# Design review: an antibody Fv against a bacterial DUF1971 domain-containing protein

Target, a bacterial DUF1971 domain-containing protein: MLKALPDNLVAYKRTPEFTKTSIPQGLLHSHSTKAEVWGKIVVLAGELTYRILEPTIEEILLTPTQFGIVEPTIHHEVVPYRGVCFYVEFYRDPLPHR

Starting Fv, with the heavy and light chains each numbered sequentially: VH: QVQLVQSGAEVKKPGSSVKVSCKASGGNLYKLAVSWVRQAPGQGLEWMGGIIQFLESINYAQKFQGRVTITADESSAYMELSSLRSEDTAVYYCATNDGKLNSLDLAYWGQGTLVTVSS VL: DIQMTQSPSTLSASVGDRVTITCRASQNIKDLLAWYQQKPGKAPNLLIYKASSLQTGVPSRFSGSGSGTEFTLTISSLQPDDLATYYCQQSKSLGTFGQGTKVEVK

Modelled complex:
């Protein structure tokens, strides 16, 4: 997993906050983001395993001090723990032809 | 309860493109997973791809990668298939989950759109 | 890609018979399997999701079982309205359908 988002990206959209019981099923199973769309998984409370499925399986424990970075088109899923509260913030290059 | 109404039948020449629309009523598509599924005459169901707008999620079956583009807004979804061949003659369905099901559990289906590709 | 293989391809049965259709996945899909019914000229209709959960409005003679790689749709007593083609679909990765099983009257 990358340690930081590329510097040229700006946030443009954010999901609602999710808990273990409110998390959309689409996040619990292999999925990917659109081309050119990056994600930041921000944990507000508790813990969340972020599982990157390609090129090889990588698992990162996300906490209030460890966010996740979602690269465009990469298949991934999450495993929520009891007491987790998190959201996803989406980023893009506002000037993609530079 | 979402109802899905698709655009009408189309006849296309090989090498052209087709764009099929799917209009939702009785709800909106923003939080739903929308899939496109096709069925050639006398054949089985074939999943092409799907979109989940609020998660910025889009996926295509490998067979269609590079030829299919799926887009959506709150009221409608669209599937565009390019470089058409005679083998692309099929009925094209849009379908959604119901928000409480898995994103690929297709609870609601459009009526289908026949696309015929012939010279 | 996860491949789904249905058997049999065609099944001939009498009204009142117990009908069993099998679906096999090429890898472990847990319980992420759905069953659909399709009548000629109609869109498919969701019967079963999550391997064994009955969709609202589906008659109780339909049941699903299995997990991992082998799954079964059972019709406990075949009715005339059940004459259709049945498809399984995995939802672990993308959305692959089986080839279908056509159920006909003997």

All structures and outcomes here are computed predictions, and none has been confirmed by experiment.

## Heavy S57D and L101A

With heavy S57D and L101A, the variant is less likely to bind than the starting design, by the model. Heavy Ser57 in CDR-H2 hydrogen-bonds to the backbone of target Ser32, while heavy Leu101 in CDR-H3 only grazes target Gln25.

The variant cannot be placed reliably, so its contacts are unknown. Aspartate may be a poor substitute for a hydroxyl beside the target backbone, but the two edits cannot be judged separately. The starting design remains the running best.

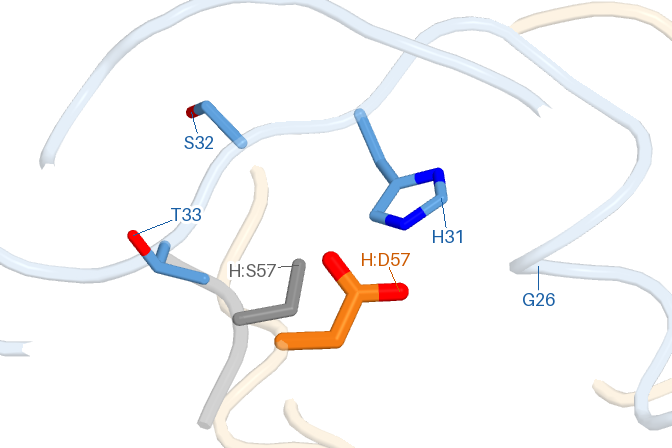
Heavy S57D near target Gly26, His31, Ser32 and Thr33, with the old side chain in gray, the new one in orange and target residues in blue. Throughout, dashed lines are the polar contacts of just the one model drawn; a bond that most other predictions lack is treated as absent in the text.

## Heavy I51G and L55Y

Pairing heavy I51G with L55Y, both in CDR-H2, gives a predicted loss. Heavy Leu55 rests against target Pro24, Gly26 and Leu27, at a short helix, whereas heavy Ile51 has no lasting contact with the target.

No dependable complex emerges for the variant. Tyrosine may be too large for the leucine's site, or glycine may loosen the loop. Neither edit is kept.

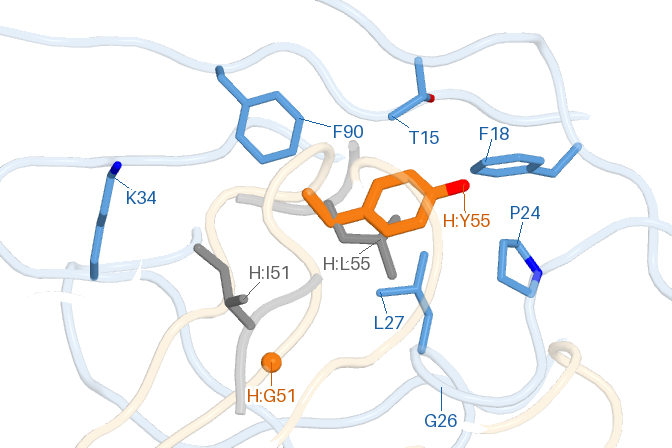
Heavy L55Y and I51G, with target residues including Phe18, Pro24, Gly26 and Leu27.

## Heavy N102Y with light K92Y and S93T

Heavy N102Y, light K92Y and light S93T together bring a large predicted gain. In CDR-H3, heavy Asn102 hydrogen-bonds to target His29, and the tyrosine replacing it lies against target Pro24 instead. In CDR-L3, light Tyr92 packs against His29, which the lysine only brushes. Light Thr93 comes just within reach of target His29 and Ser30.

Elsewhere, heavy Phe54 adds contact with target Pro16, and heavy Leu104 and light Leu32 close against target Gln25, while heavy Ser57 loses its hydrogen bond. An aromatic ring is a plausible partner for histidine, though no single edit can take the credit. All three enter the running best.

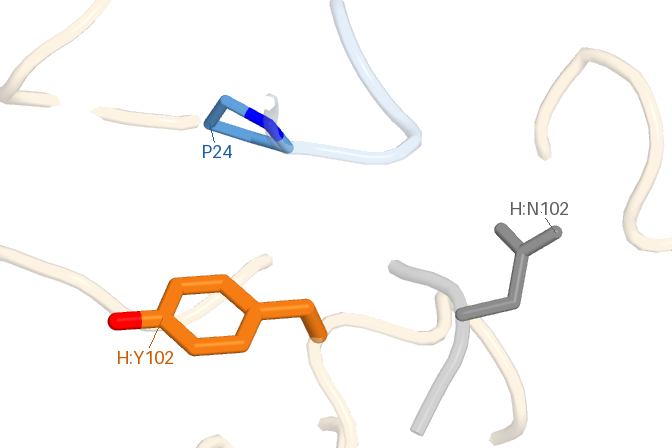
Heavy N102Y beside target Pro24, with the old binder laid onto the new pose.

## Heavy F54H with light K30R

The model rates the variant carrying heavy F54H and light K30R as much less likely to bind. Heavy Phe54 covers a nonpolar patch formed by target Pro16, Phe18 and Pro24, whereas histidine makes only glancing contacts. In CDR-L1, light Arg30 stays at the fringe of target His29, much like the lysine.

Light Leu32 and Ser91 lose their contacts with target Gln25, and heavy Leu104 and light Ser91 replace light Tyr92 at His29. The smaller, more polar ring at heavy 54 seems the likelier cause. Both edits are dropped.

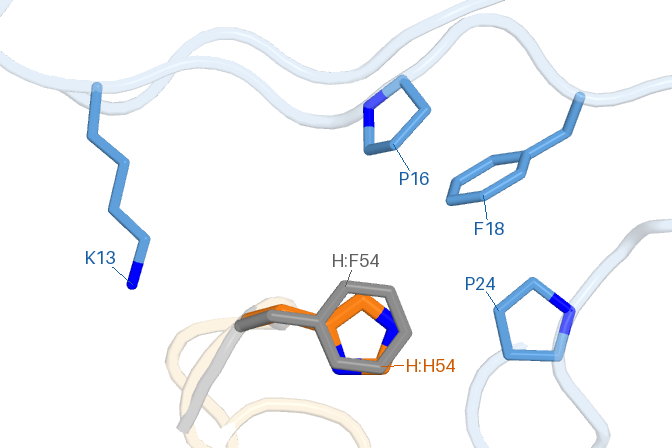
Heavy F54H with target Lys13, Pro16, Phe18 and Pro24.

## Heavy S57T and S103H with light K30T

Heavy S57T and S103H with light K30T leave predicted binding about level. Heavy Thr57 settles against target His31, which the serine only skims. Heavy 103 remains marginal to target Gln25, and light Thr30 has no stable partner.

Light Tyr92 gains a hydrogen bond to target His29, but heavy Phe54 lets go of target Phe18 and heavy Tyr102 of target Pro24. These shifts may cancel out. The running best is unchanged.

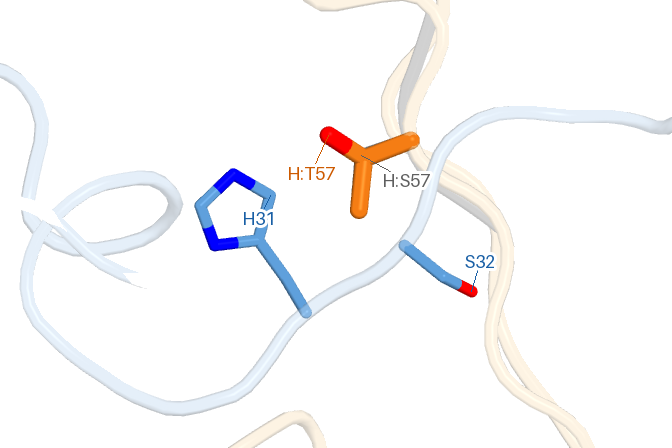
Heavy S57T beside target His31 and Ser32.

## Heavy Y30K with light S91R

A large predicted loss follows from heavy Y30K with light S91R. Heavy Tyr30 in CDR-H1 lies along target Lys13 and hydrogen-bonds to it, and the backbone of light Ser91 bonds to target Gln25.

The model finds no convincing arrangement for this variant. A lysine facing Lys13 could be repelled, and arginine could crowd Gln25. Neither edit is carried forward.

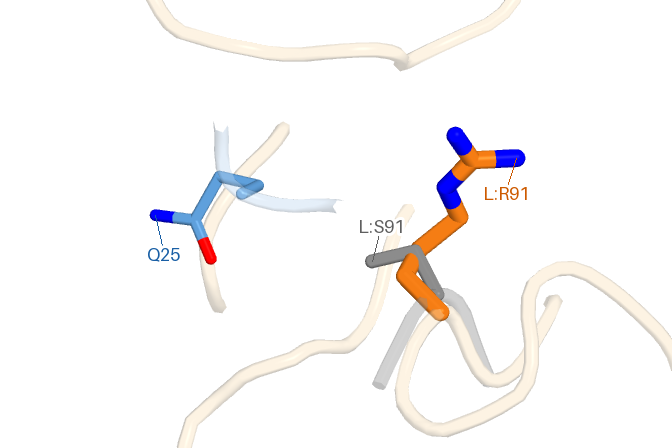
Light S91R beside target Gln25.

## Heavy E56T

Heavy E56T alone makes the design much less likely to bind, by the model. Heavy Glu56 in CDR-H2 forms salt bridges with target Lys13 and Lys34, hydrogen-bonds to Tyr12 and pairs its backbone with that of Lys34. It also nestles against target Tyr12, Lys13, Val37 and Phe90.

With threonine, the placement of the Fv becomes uncertain. A short, neutral side chain probably cannot replace either the reach or the charge of glutamate, which stays in the running best.

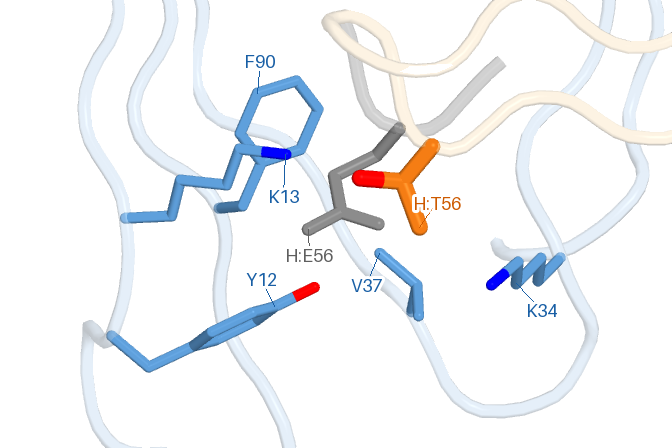
Heavy E56T among target Tyr12, Lys13, Lys34, Val37 and Phe90.

## Heavy I58L and L104G

Combining heavy I58L and L104G produces a predicted loss. In CDR-H2, leucine keeps the isoleucine's contact with target Lys34 but lacks its backbone hydrogen bonds to target Ser32. In CDR-H3, glycine removes the side chain that meets target Gln25.

Light Leu32 and Ser91 also lose Gln25, and heavy Phe54 loses target Pro16. Either edit could be unsettling the wider interface, and both are set aside.

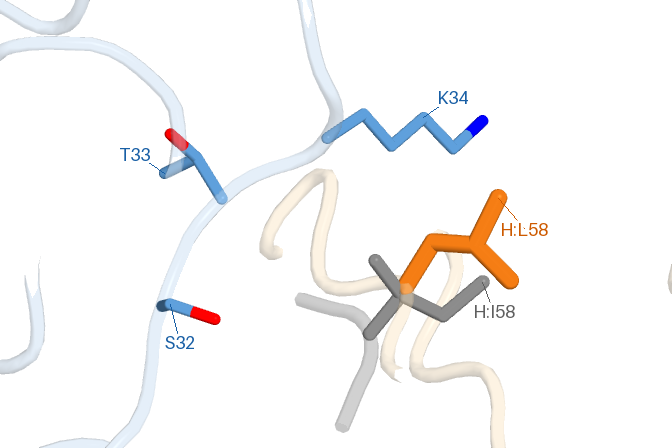
Heavy I58L with target Ser32, Thr33 and Lys34.

## Light L32W and S91A

With light L32W and S91A, the predicted loss is large. Tryptophan in CDR-L1 meets target Gln25 and His29 just as leucine does, and alanine in CDR-L3 preserves the backbone hydrogen bond to Gln25. The contacts do not explain the result, and the running best stands.

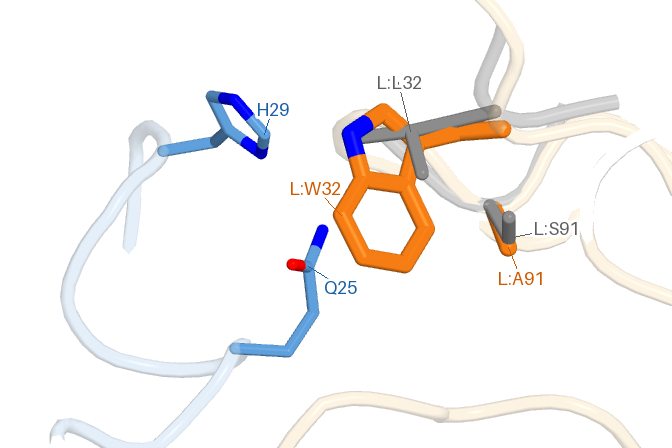
Light L32W and S91A with target Gln25 and His29.

## Heavy L55M

Heavy L55M leaves the Fv far less likely to bind, by the model. Methionine touches the same target residues as leucine, Pro24, Gly26 and Leu27, so the contacts offer no explanation. The site may prefer leucine's compact, branched shape, which would also fit the earlier loss in the variant carrying tyrosine. Leucine is retained.

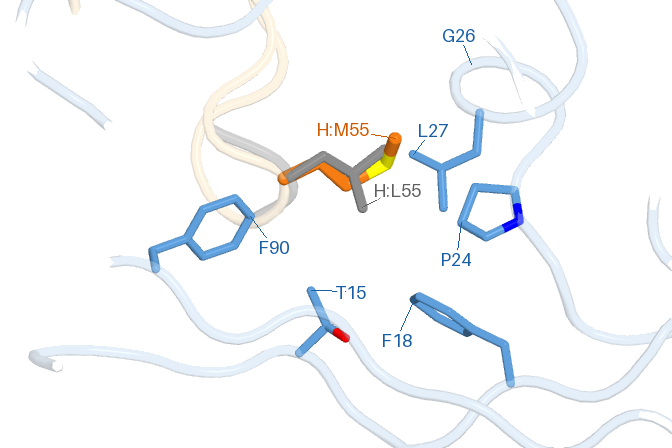
Heavy L55M with target residues including Pro24, Gly26, Leu27 and Phe90.

## Heavy N59E

The single edit heavy N59E yields a predicted gain. In the running best, this CDR-H2 asparagine leans on target His31 and hydrogen-bonds to the backbone of target Ser32. Glutamate gives up the His31 packing, keeps the backbone bond and adds bonds to the side chains of target Ser32 and His75. Light Tyr92 also gains a hydrogen bond to target His29.

A longer side chain ending in a carboxylate probably reaches these donors more easily. Heavy Glu59 joins the running best.

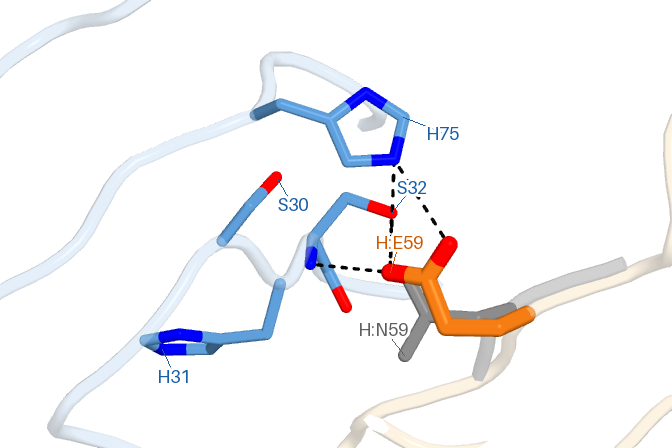
Heavy N59E with target Ser30, His31, Ser32 and His75.

## Heavy S57A and L104F with light K30W

Heavy S57A, heavy L104F and light K30W add up to a large predicted loss. Heavy Phe104 keeps the leucine's contact with target Gln25 and extends to Gly26. Heavy Ala57 remains peripheral, near target Ser32, and light Trp30 loses the lysine's faint contact with target His29.

No major interaction disappears, so the cause is unclear, although extra bulk against the helix is one possibility. None of the edits is kept.

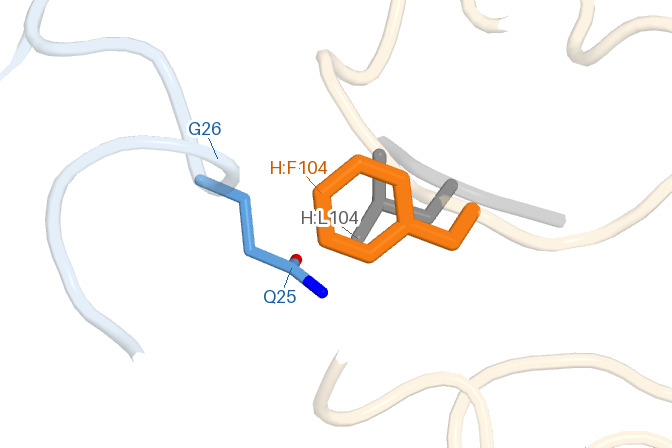
Heavy L104F beside target Gln25 and Gly26.

## Heavy E56L and S103F with light Y92R

By the model, a variant with heavy E56L, heavy S103F and light Y92R is much less likely to bind. Leucine cannot form the salt bridges of heavy Glu56 to target Lys13 and Lys34, and arginine replaces the ring and hydroxyl with which light Tyr92 engages target His29. Heavy Ser103 has only a slight contact with target Gln25 to lose.

The new complex is too uncertain to read. Given E56T, removing the glutamate may be enough to account for the result. The edits are discarded.

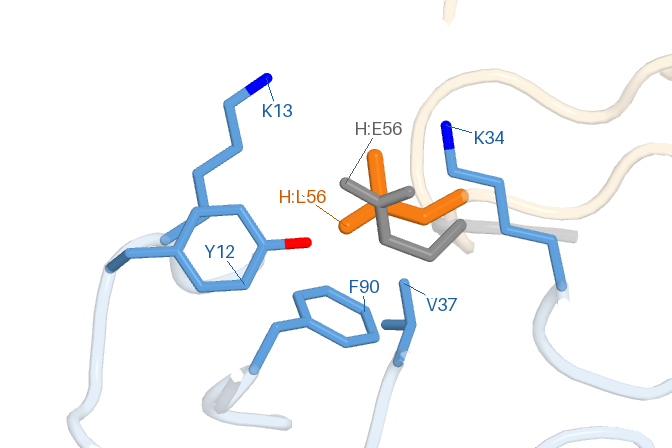
Heavy E56L among target Tyr12, Lys13, Lys34, Val37 and Phe90.

## Heavy I58D

Heavy I58D causes a large predicted loss. Isoleucine lies against target Lys34 while its backbone bonds to target Ser32, but aspartate hardly reaches either and forms no salt bridge with the lysine. Heavy Ser57 regains its bond to Ser32, yet heavy Leu55 slips off target Pro24 and Gly26, and light Tyr92 loses its bond to target His29.

Since the leucine variant also lacks the backbone bonds at heavy 58, isoleucine's beta-branched shape may help hold this stretch in register. Isoleucine stays.

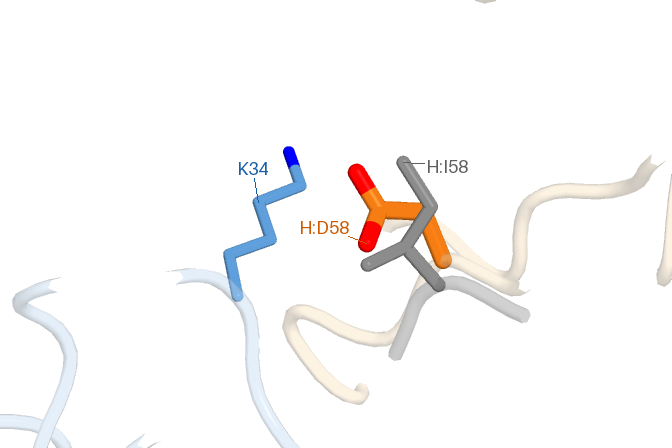
Heavy I58D beside target Lys34.

## Heavy G99A and L106F

Heavy G99A and L106F, both in CDR-H3, make binding far less likely in the model. Neither position has a persistent target contact before or after. Even so, heavy Phe54 loses target Phe18, and light Tyr92 loses its hydrogen bond to target His29. The effect is presumably indirect, through loop shape or the pairing of the chains. Both edits are left out.

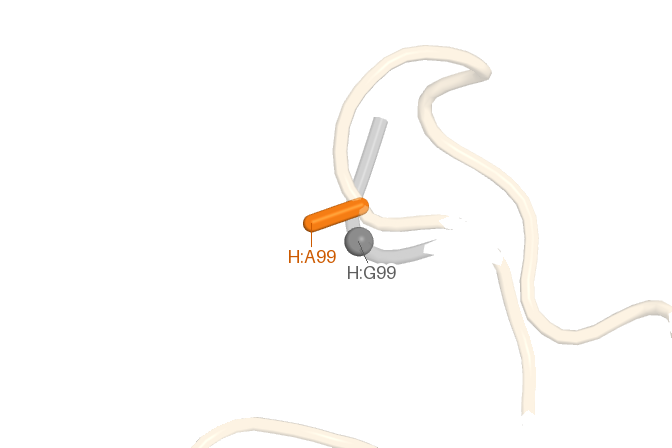
Heavy G99A, with the old binder laid onto the new pose and no target residue close enough to draw.

## Heavy Y102N and S103T

Heavy Y102N with S103T gives a predicted gain. Asparagine keeps the tyrosine's contact with target Pro24 and adds hydrogen bonds to the backbone of target Ile23 and Gln25. Heavy Thr103 loses the serine's passing contact with Gln25.

This restores the starting residue at heavy 102 in a different role, since in the starting design it bonds to target His29. With light Tyr92 now at His29, the amide may be free to engage the target backbone, though Thr103 could also contribute by shaping the loop. Both edits are kept.

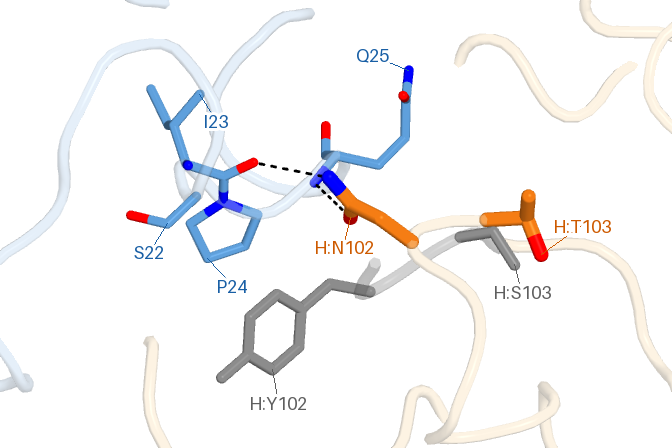
Heavy Y102N and S103T with target Ser22, Ile23, Pro24 and Gln25.

## Heavy N59E and S103T with light K92Y and S93T

These are the net edits in the best design overall, which the model finds much more likely to bind than the start and places on the target with confidence.

Final sequence: VH: QVQLVQSGAEVKKPGSSVKVSCKASGGNLYKLAVSWVRQAPGQGLEWMGGIIQFLESIEYAQKFQGRVTITADESSAYMELSSLRSEDTAVYYCATNDGKLNTLDLAYWGQGTLVTVSS VL: DIQMTQSPSTLSASVGDRVTITCRASQNIKDLLAWYQQKPGKAPNLLIYKASSLQTGVPSRFSGSGSGTEFTLTISSLQPDDLATYYCQQSYTLGTFGQGTKVEVK

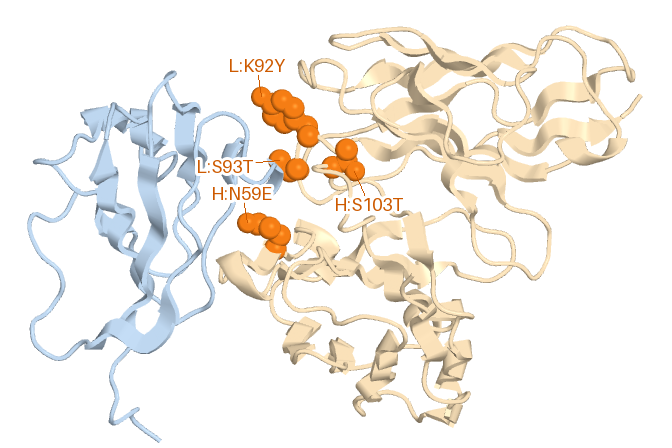
The whole final complex, with the target in pale blue, the binder in pale orange and the side chains that differ from the start as orange spheres.

## What the predictions favor for this target

Heavy CDR-H2 carries much of the modelled interface. Single edits support glutamate at heavy 56 between target Lys13 and Lys34, leucine at heavy 55 against the short helix, isoleucine at heavy 58 along target Ser32 and Lys34, and glutamate at heavy 59 toward target Ser32 and His75.

The remaining preferences come from combined edits and are less certain. The predictions favor phenylalanine at heavy 54 on the target's Pro16, Phe18 and Pro24 patch, tyrosine at heavy 30 on target Lys13, and tyrosine at light 92 on target His29. Around target Gln25, they favor leucines at heavy 104 and light 32, with a small amide at heavy 102 to bond to the nearby backbone.

They argue against removing the charge at heavy 56, adding one at heavy 58 or assuming that a conservative swap is safe at heavy 55. Variants that enlarge the leucines around Gln25 or alter heavy Gly99 and Leu106 also fare poorly. Overall, the predictions favor keeping the close-fitting nonpolar residues intact and adding aromatic or hydrogen-bonding contacts at their edges.